The chemical problem at this site is how to satisfy an exposed β-strand, which calls for backbone hydrogen bonds, while also covering the aromatic and aliphatic side chains around it. The target is a protein from Trifolieae annotated as a cytochrome P450, possibly just one domain of it, and the binder is a 67-residue miniprotein.

Target sequence: MVHKCNIDAAFSSLNNRVGIGVCIRDEDGAYVLAKYEQFTLLCDVKIGEALGLLSALNWVHDLNLGPVEFELDSKVVVDKFHSNKGDDTELGEIVSHCRRLFFSHYNNSSVEFIRRQANDVAHSLAKAATYVASPQI

Starting binder: QTIEFDARDQKDAPIPRKTKPVEINGKTLYLTFTYDKTTNTLGLSLSPDKDNPPPDDTLVNVPLNPR

The predicted pose of the binder on its target:
Amino acid sequence: MVHKCNIDAAFSSLNNRVGIGVCIRDEDGAYVLAKYEQFTLLCDVKIGEALGLLSALNWVHDLNLGPVEFELDSKVVVDKFHSNKGDDTELGEIVSHCRRLFFSHYNNSSVEFIRRQANDVAHSLAKAATYVASPQI
Amino acid sequence: QTIEFDARDQKDAPIPRKTKPVEINGKTLYLTFTYDKTTNTLGLSLSPDKDNPPPDDTLVNVPLNPR
Repeated sequence: MVHKCNIDAAFSSLNNRVGIGVCIRDEDGAYVLAKYEQFTLLCDVKIGEALGLLSALNWVHDLNLGPVEFELDSKVVVDKFHSNKGDDTELGEIVSHCRRLFFSHYNNSSVEFIRRQANDVAHSLAKAATYVASPQI
Repeated sequence: QTIEFDARDQKDAPIPRKTKPVEINGKTLYLTFTYDKTTNTLGLSLSPDKDNPPPDDTLVNVPLNPR
């Protein structure tokens, strides 16, 4: 039984926000649970996408779901994740952190690239997160 | 700063839902997650009324793609 975890980031310069959307589906594609998260910090698109993967890796580990296929529509992040070449960039540091978490905490799992059309739910959650303020008042 | 929706907590409901208050521009609105099991569709809406969301405030209505 392998869960799927869809991840995306969205950006709103109007609201100065980055939104992260994460959606977990079971092996049959049925919805299990989802999360969105927002930051009041602007960053490069690639950075936001990598932070989304990092957030998902931390969150999903706590859910104890067994094997997980993490899916992103960021080819750059996925390619860096699979590369053994480290670099000194901010993106490289975040991806190195993702790799450390992944290889320390997950078995029989993967991080894969998917087309944007196949990642629509995560993107929609991420975009909504850029619009909706944090719930704490 | 995270909001989670876990449909597994409402196994008997035909459309599991969760509503949370949020603040937008100084107003309190109600954010509602829904999951329609028959269409495998996730919904997210924003309404001034906790129990009666208007139809035109839907932010997300996305079918999940089965394998």

At the start, the binder's first strand pairs with the target between V32 and Q38. Its other strands lie against target Y31, Y36 and a neighbouring helix, and its tail reaches target R25. All structures and outcomes here come from computational prediction, with no assay behind them. In each round, a script mutates the running best.

## Round 1: Positions 3 and 5

The short version for I3→L + F5→Y: worse predicted binding. Both residues belong to the binder's pairing strand, where I3 bonds to the backbone of target Y36, and F5 bonds to that of A34 while resting on Y31. The mutant cannot be placed on the target with confidence, so neither mutation can be singled out. The starting design stays.

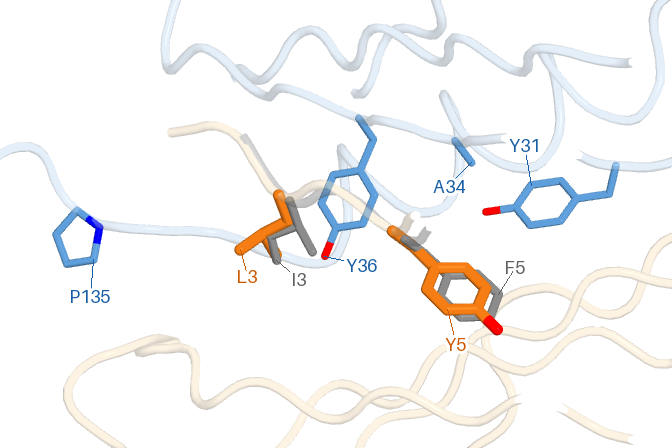
F5→Y and I3→L near target Y31, A34, Y36 and P135, with old side chains gray, new ones orange and target residues blue. Each close-up shows one of several predicted models, with close polar atoms joined by dashes; the text follows the consensus of the predictions, so the two can differ.

## Round 2: Position 57

For binding to the target, D57→Q is predicted to be beneficial. It removes a negative charge from the binder's fifth strand, but neither side chain touches the target consistently here, so the contacts leave the gain unexplained. Q57 is carried forward.

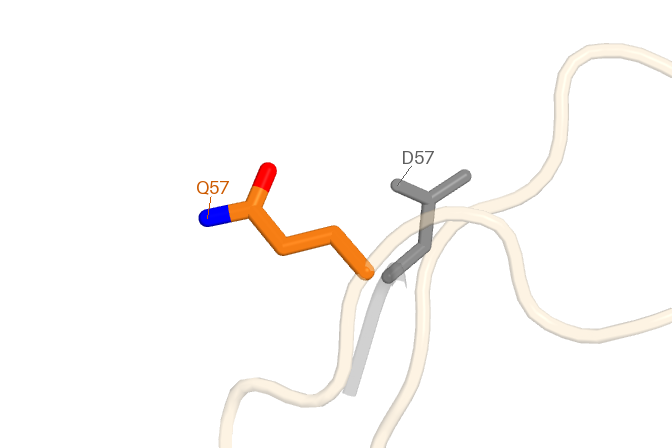
D57→Q, with no target residue near enough to draw.

## Round 3: Positions 3, 11 and 67

Relative to the running best, I3→D + K11→P + R67→Q is predicted to bind worse. Of the original residues, only I3 engages the target, at Y36, while K11 and R67 sit in loops without a regular partner. The mutant has no reliable docking to show which change matters, and the set is dropped.

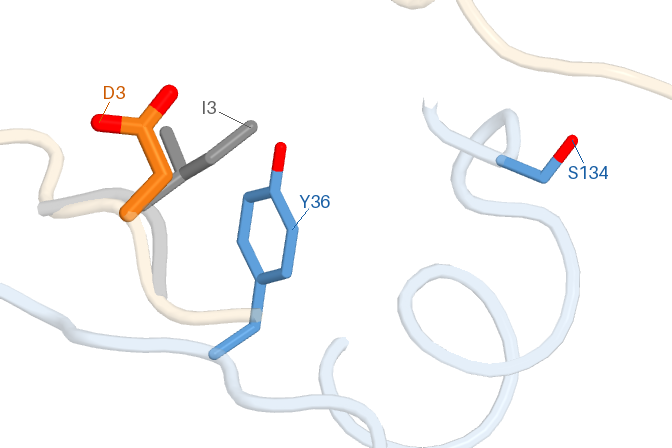
I3→D beside target Y36 and S134.

## Round 4: Positions 53 and 67

The short version for P53→N + R67→Q: better predicted binding. Neither loop position holds a lasting contact before or after. Elsewhere, binder L44 now meets target Y36 and binder V60 meets target L125, suggesting an indirect adjustment of the fit. Both mutations are kept, and R67→Q looks an unlikely sole cause of round 3's loss.

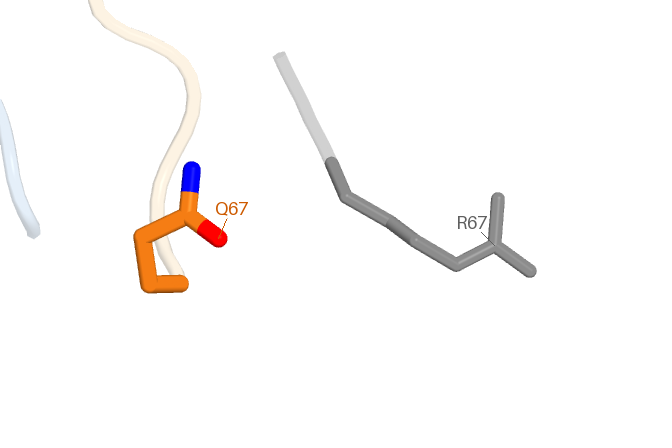
R67→Q, with the old binder laid onto the new pose and no target residue within drawing range.

## Round 5: Position 35

For binding to the target, Y35→V is predicted to be inconsequential. Valine on the binder's third strand still reaches target Y31, and binder L64 picks up target C23. A small nonpolar side chain apparently serves about as well as the ring. The running best retains Y35.

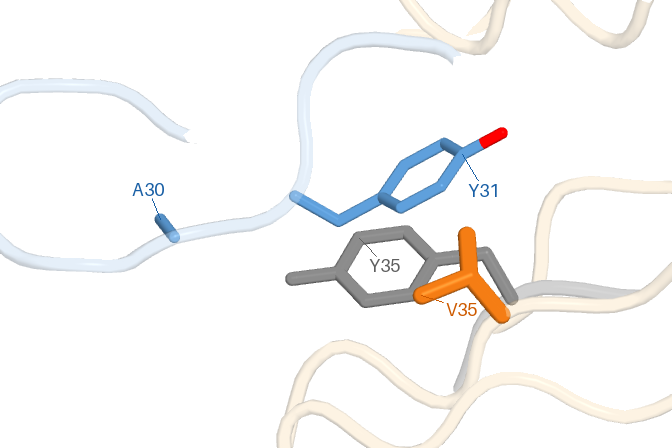
Y35→V next to target A30 and Y31.

## Round 6: Position 5

Relative to the running best, F5→L is expected to bind worse. Leucine preserves the contacts with target Y31 but loses the backbone pairing with A34. Binder Q1 and I3 also lose their backbone bonds to target Q38 and Y36, despite some new packing nearby. My inference is that phenylalanine's shape helps seat the whole strand, which would also fit round 1, where tyrosine added a hydroxyl. F5 stays.

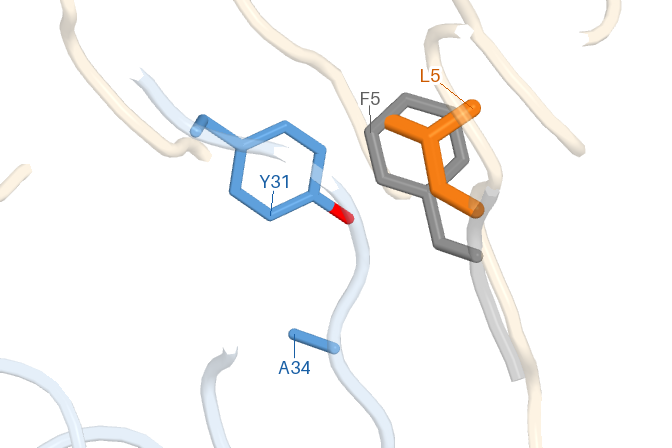
F5→L alongside target Y31 and A34.

## Round 7: Positions 3, 24 and 25

The short version for I3→D + I24→V + N25→D: better modelled binding. D3 maintains isoleucine's backbone pairing and packing with target Y36. Where I24 only grazed target V132 and P135, V24 settles against Y131 and V132, while position 25 gives up a faint contact with P135. Binder T2 gains a hydrogen bond to the target Y36 backbone, although round 4's new contacts disappear.

All three mutations go forward and share the credit. Since aspartate is tolerated here, K11→P becomes the likelier suspect in round 3, though it is never tested alone.

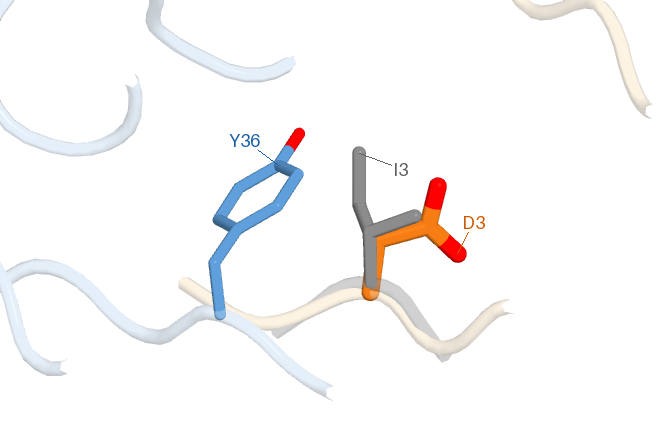
I3→D against target Y36.

## Round 8: Positions 2 and 40

For binding to the target, T2→I + N40→G is predicted to be harmful. Isoleucine still touches target E37 but lacks the hydroxyl with which T2 bonds to the Y36 backbone. Glycine likewise removes the amide that N40 offers to the backbone of target G29 and Y31. Either loss could account for the result, and neither mutation is kept.

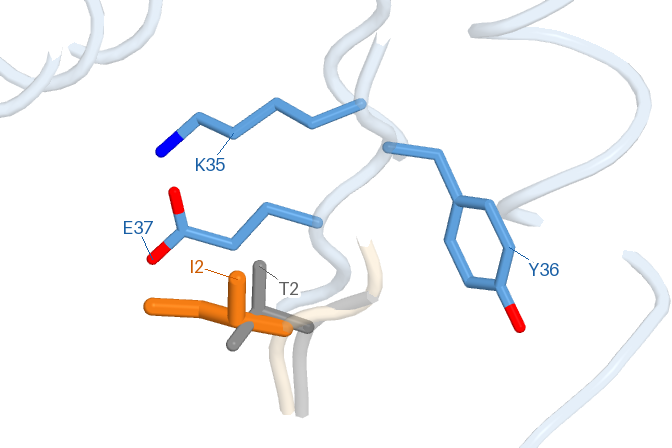
T2→I among target K35, Y36 and E37.

## Round 9: Positions 57 and 65

Relative to the running best, Q57→F + N65→F is predicted to bind much worse. By now Q57 hydrogen-bonds to target Y131, and N65 brushes target R25 and G29. Phenylalanine brings bulk without an equivalent polar group, which may suit either spot poorly, but the mutant's placement is too uncertain to tell. Both are discarded.

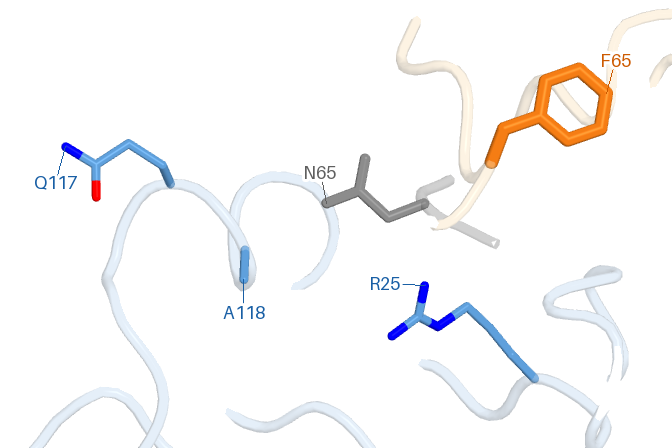
N65→F near target R25, Q117 and A118.

## Round 10: Position 20

The short version for K20→S: better predicted binding. The lysine, on the binder's second strand, only skims target Y36 and S134, and serine makes no persistent contact. Binder Q1, however, now lies against target Y36 and hydrogen-bonds to it. Shortening the lysine plausibly clears room for the binder's N-terminus. S20 joins the running best.

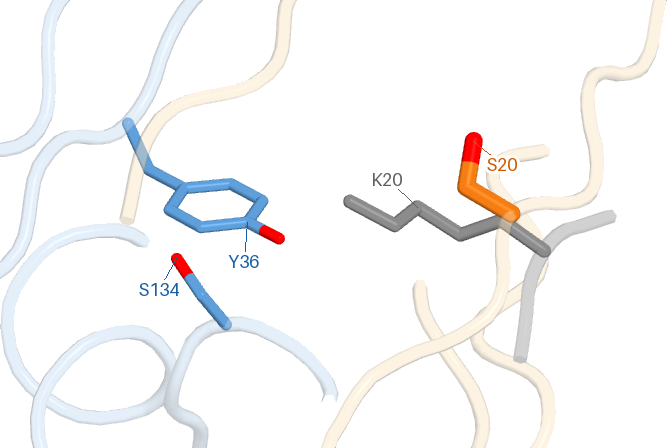
K20→S close to target Y36 and S134.

## Round 11: Positions 3 and 8

For binding to the target, D3→V + R8→F is predicted to be detrimental. V3 keeps the pairing with target Y36 and adds P135, while position 8 moves from target V32 to Y31. Binder Q1 loses its hold on target Y36 and A133. The added nonpolar contact seems not to compensate for that rearrangement, whichever mutation causes it. D3 and R8 remain.

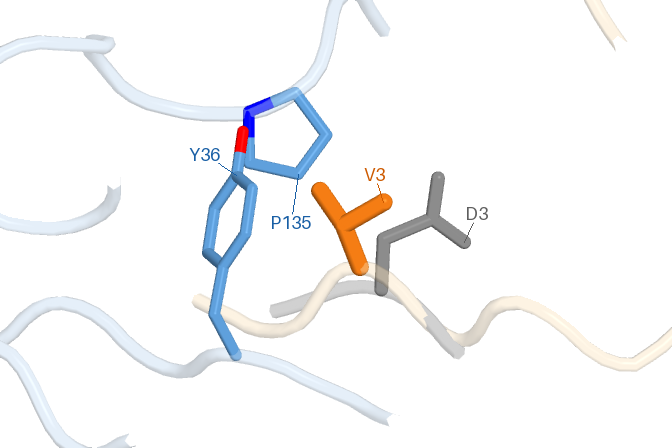
D3→V beside target Y36 and P135.

## Round 12: Position 35

Relative to the running best, Y35→H is expected to bind much worse. Histidine touches target Y31 just as tyrosine does, so the contacts do not explain the drop. Because valine was tolerated in an earlier background, I suspect the more polar imidazole is the trouble, rather than the smaller size. Y35 is retained.

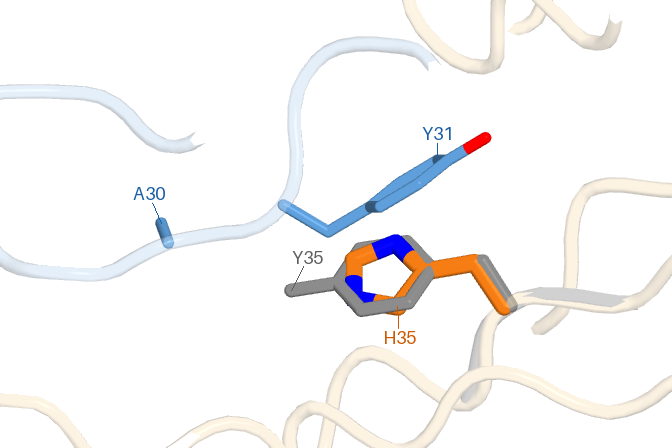
Y35→H next to target A30 and Y31.

## Round 13: Positions 65 and 67

The short version for N65→P + Q67→S: better computed binding. The old tail only glances off target R25 and K4. Now P65 rests on R25 and accepts a backbone hydrogen bond from it, S67 meets target D28, and binder L42 gains target V121. Proline restricts the backbone and may hold its carbonyl ready for the arginine, though the two mutations are not separated here. Both are adopted.

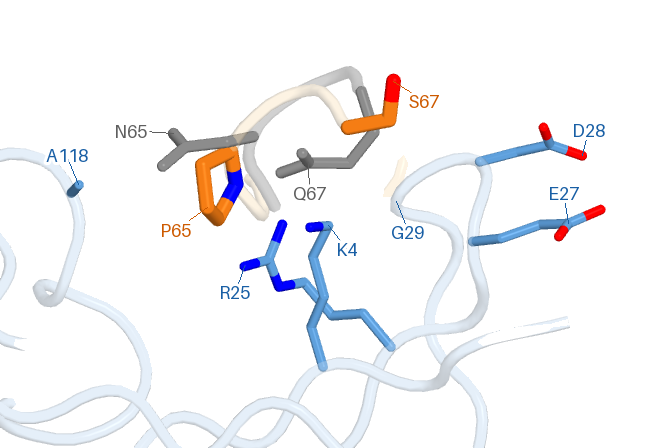
Q67→S and N65→P with target K4, R25, E27, D28, G29 and A118.

## Round 14: Positions 38 and 67

For binding to the target, T38→K + S67→Q is predicted to be very harmful. Binder position 38 stays clear of the target with either side chain, and Q67 touches target D28 as serine did. Far along the interface, binder Q1 loses contacts with target Y36 and Q38. Nothing local explains so large an effect, and the pair is set aside.

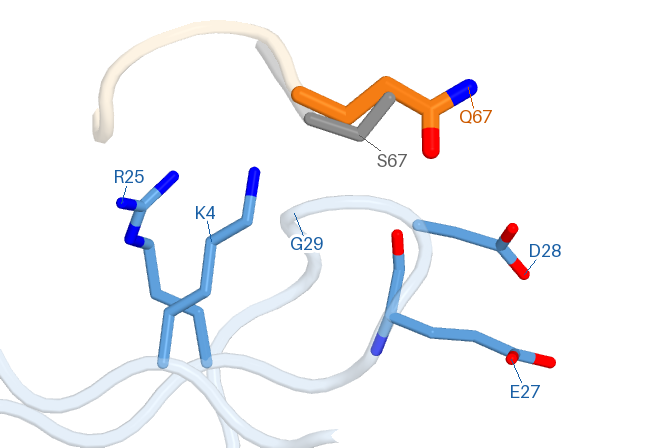
S67→Q near target K4, R25, E27, D28 and G29.

## Round 15: Positions 33, 62 and 67

Relative to the running best, F33→W + V62→K + S67→Q is predicted to bind about the same. Tryptophan extends phenylalanine's contact with target Y36 to A34 and L125. Lysine keeps valine's packing on target D120 and V121, reaches S124 and forms a salt bridge with D120. Binder Q1, though, loses its bonds to target Y36 and S134.

Gains and losses may cancel, so I would not blame round 14 on T38→K alone. The running best is unchanged.

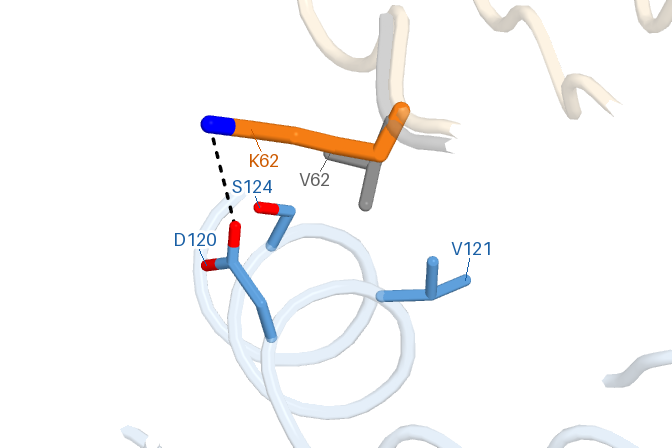
V62→K against target D120, V121 and S124.

## Round 16: Positions 22 and 64

The short version for V22→F + L64→R: much worse predicted binding. V22 sits on target V132, a contact phenylalanine fails to keep. L64 nestles among target C23, R25, Y31 and V121, whereas arginine merely grazes A118 and D120. A positive charge presumably fits badly in a largely nonpolar pocket beside target R25, but either vacated site could matter. Neither mutation survives.

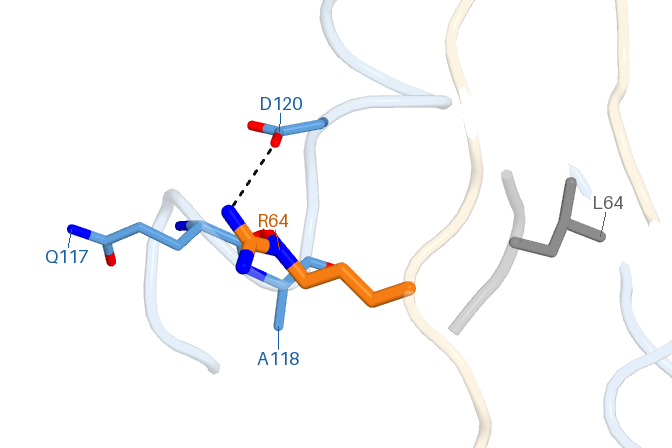
L64→R with target Q117, A118 and D120, the old binder laid onto the new pose.

## Round 17: Position 7

For binding to the target, A7→R is predicted to be strongly harmful. Just past the binder's first strand, arginine preserves alanine's backbone pairing with target V32 and its contact with Y31. It even adds packing on V32 and a bond to the Y31 backbone, while binder Q1 loses its hydrogen bond to target Y36. These changes hardly explain the drop, though confining a long, charged side chain here may be costly. A7 stays.

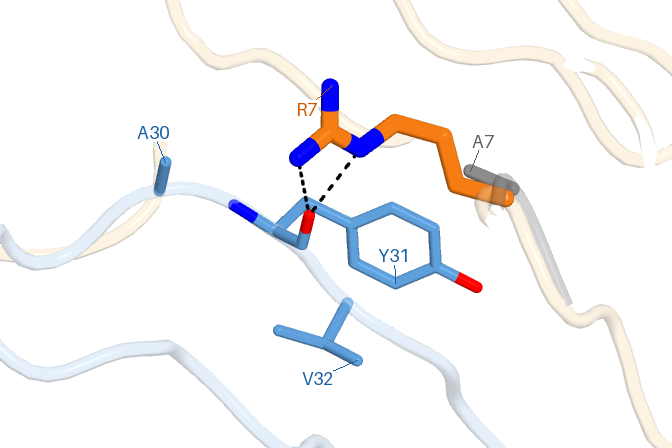
A7→R beside target A30, Y31 and V32.

## What the target wants

The overall best is the design from round 13, carrying I3→D + K20→S + I24→V + N25→D + P53→N + D57→Q + N65→P + R67→S. Its interface is modelled with confidence, and it is predicted to bind far better than the start.

Final binder: QTDEFDARDQKDAPIPRKTSPVEVDGKTLYLTFTYDKTTNTLGLSLSPDKDNNPPDQTLVNVPLPPS

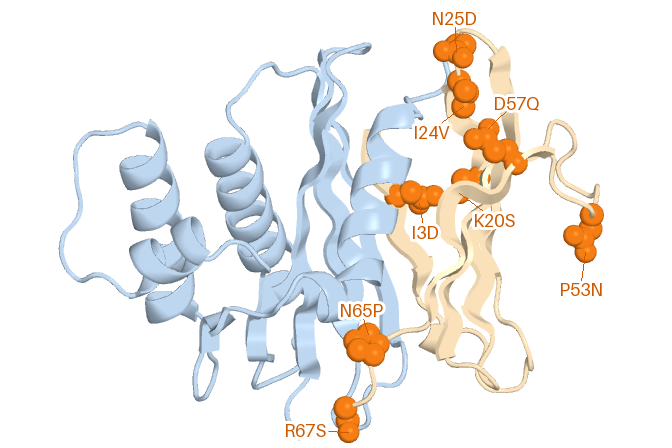
The final complex, with the target pale blue, the binder pale orange and side chains that differ from the start as orange spheres.

Above all, the predictions favor intact backbone pairing of binder Q1, D3, F5 and A7 with target Q38, Y36, A34 and V32. Around target Y31, they favor phenylalanine at binder position 5, alanine at 7, and tyrosine or valine at 35. Binder T2 and N40 supply short polar side chains for exposed target backbone, although their value is only tested jointly.

On the flanks, the favored design has valines at 22 and 24 against target V132, leucine at 64 in the pocket by target C23 and V121, and a proline-containing tail against target R25. A small residue at 20 appears to leave Q1 room to reach target Y36.

The predictions argue against leucine at binder position 5, arginine at 7 and histidine at 35. More tentatively, they also disfavor bulk at 22 and positive charge at 64. Extra contacts, even a salt bridge, do not reliably improve predicted binding when the interactions already in place are disturbed.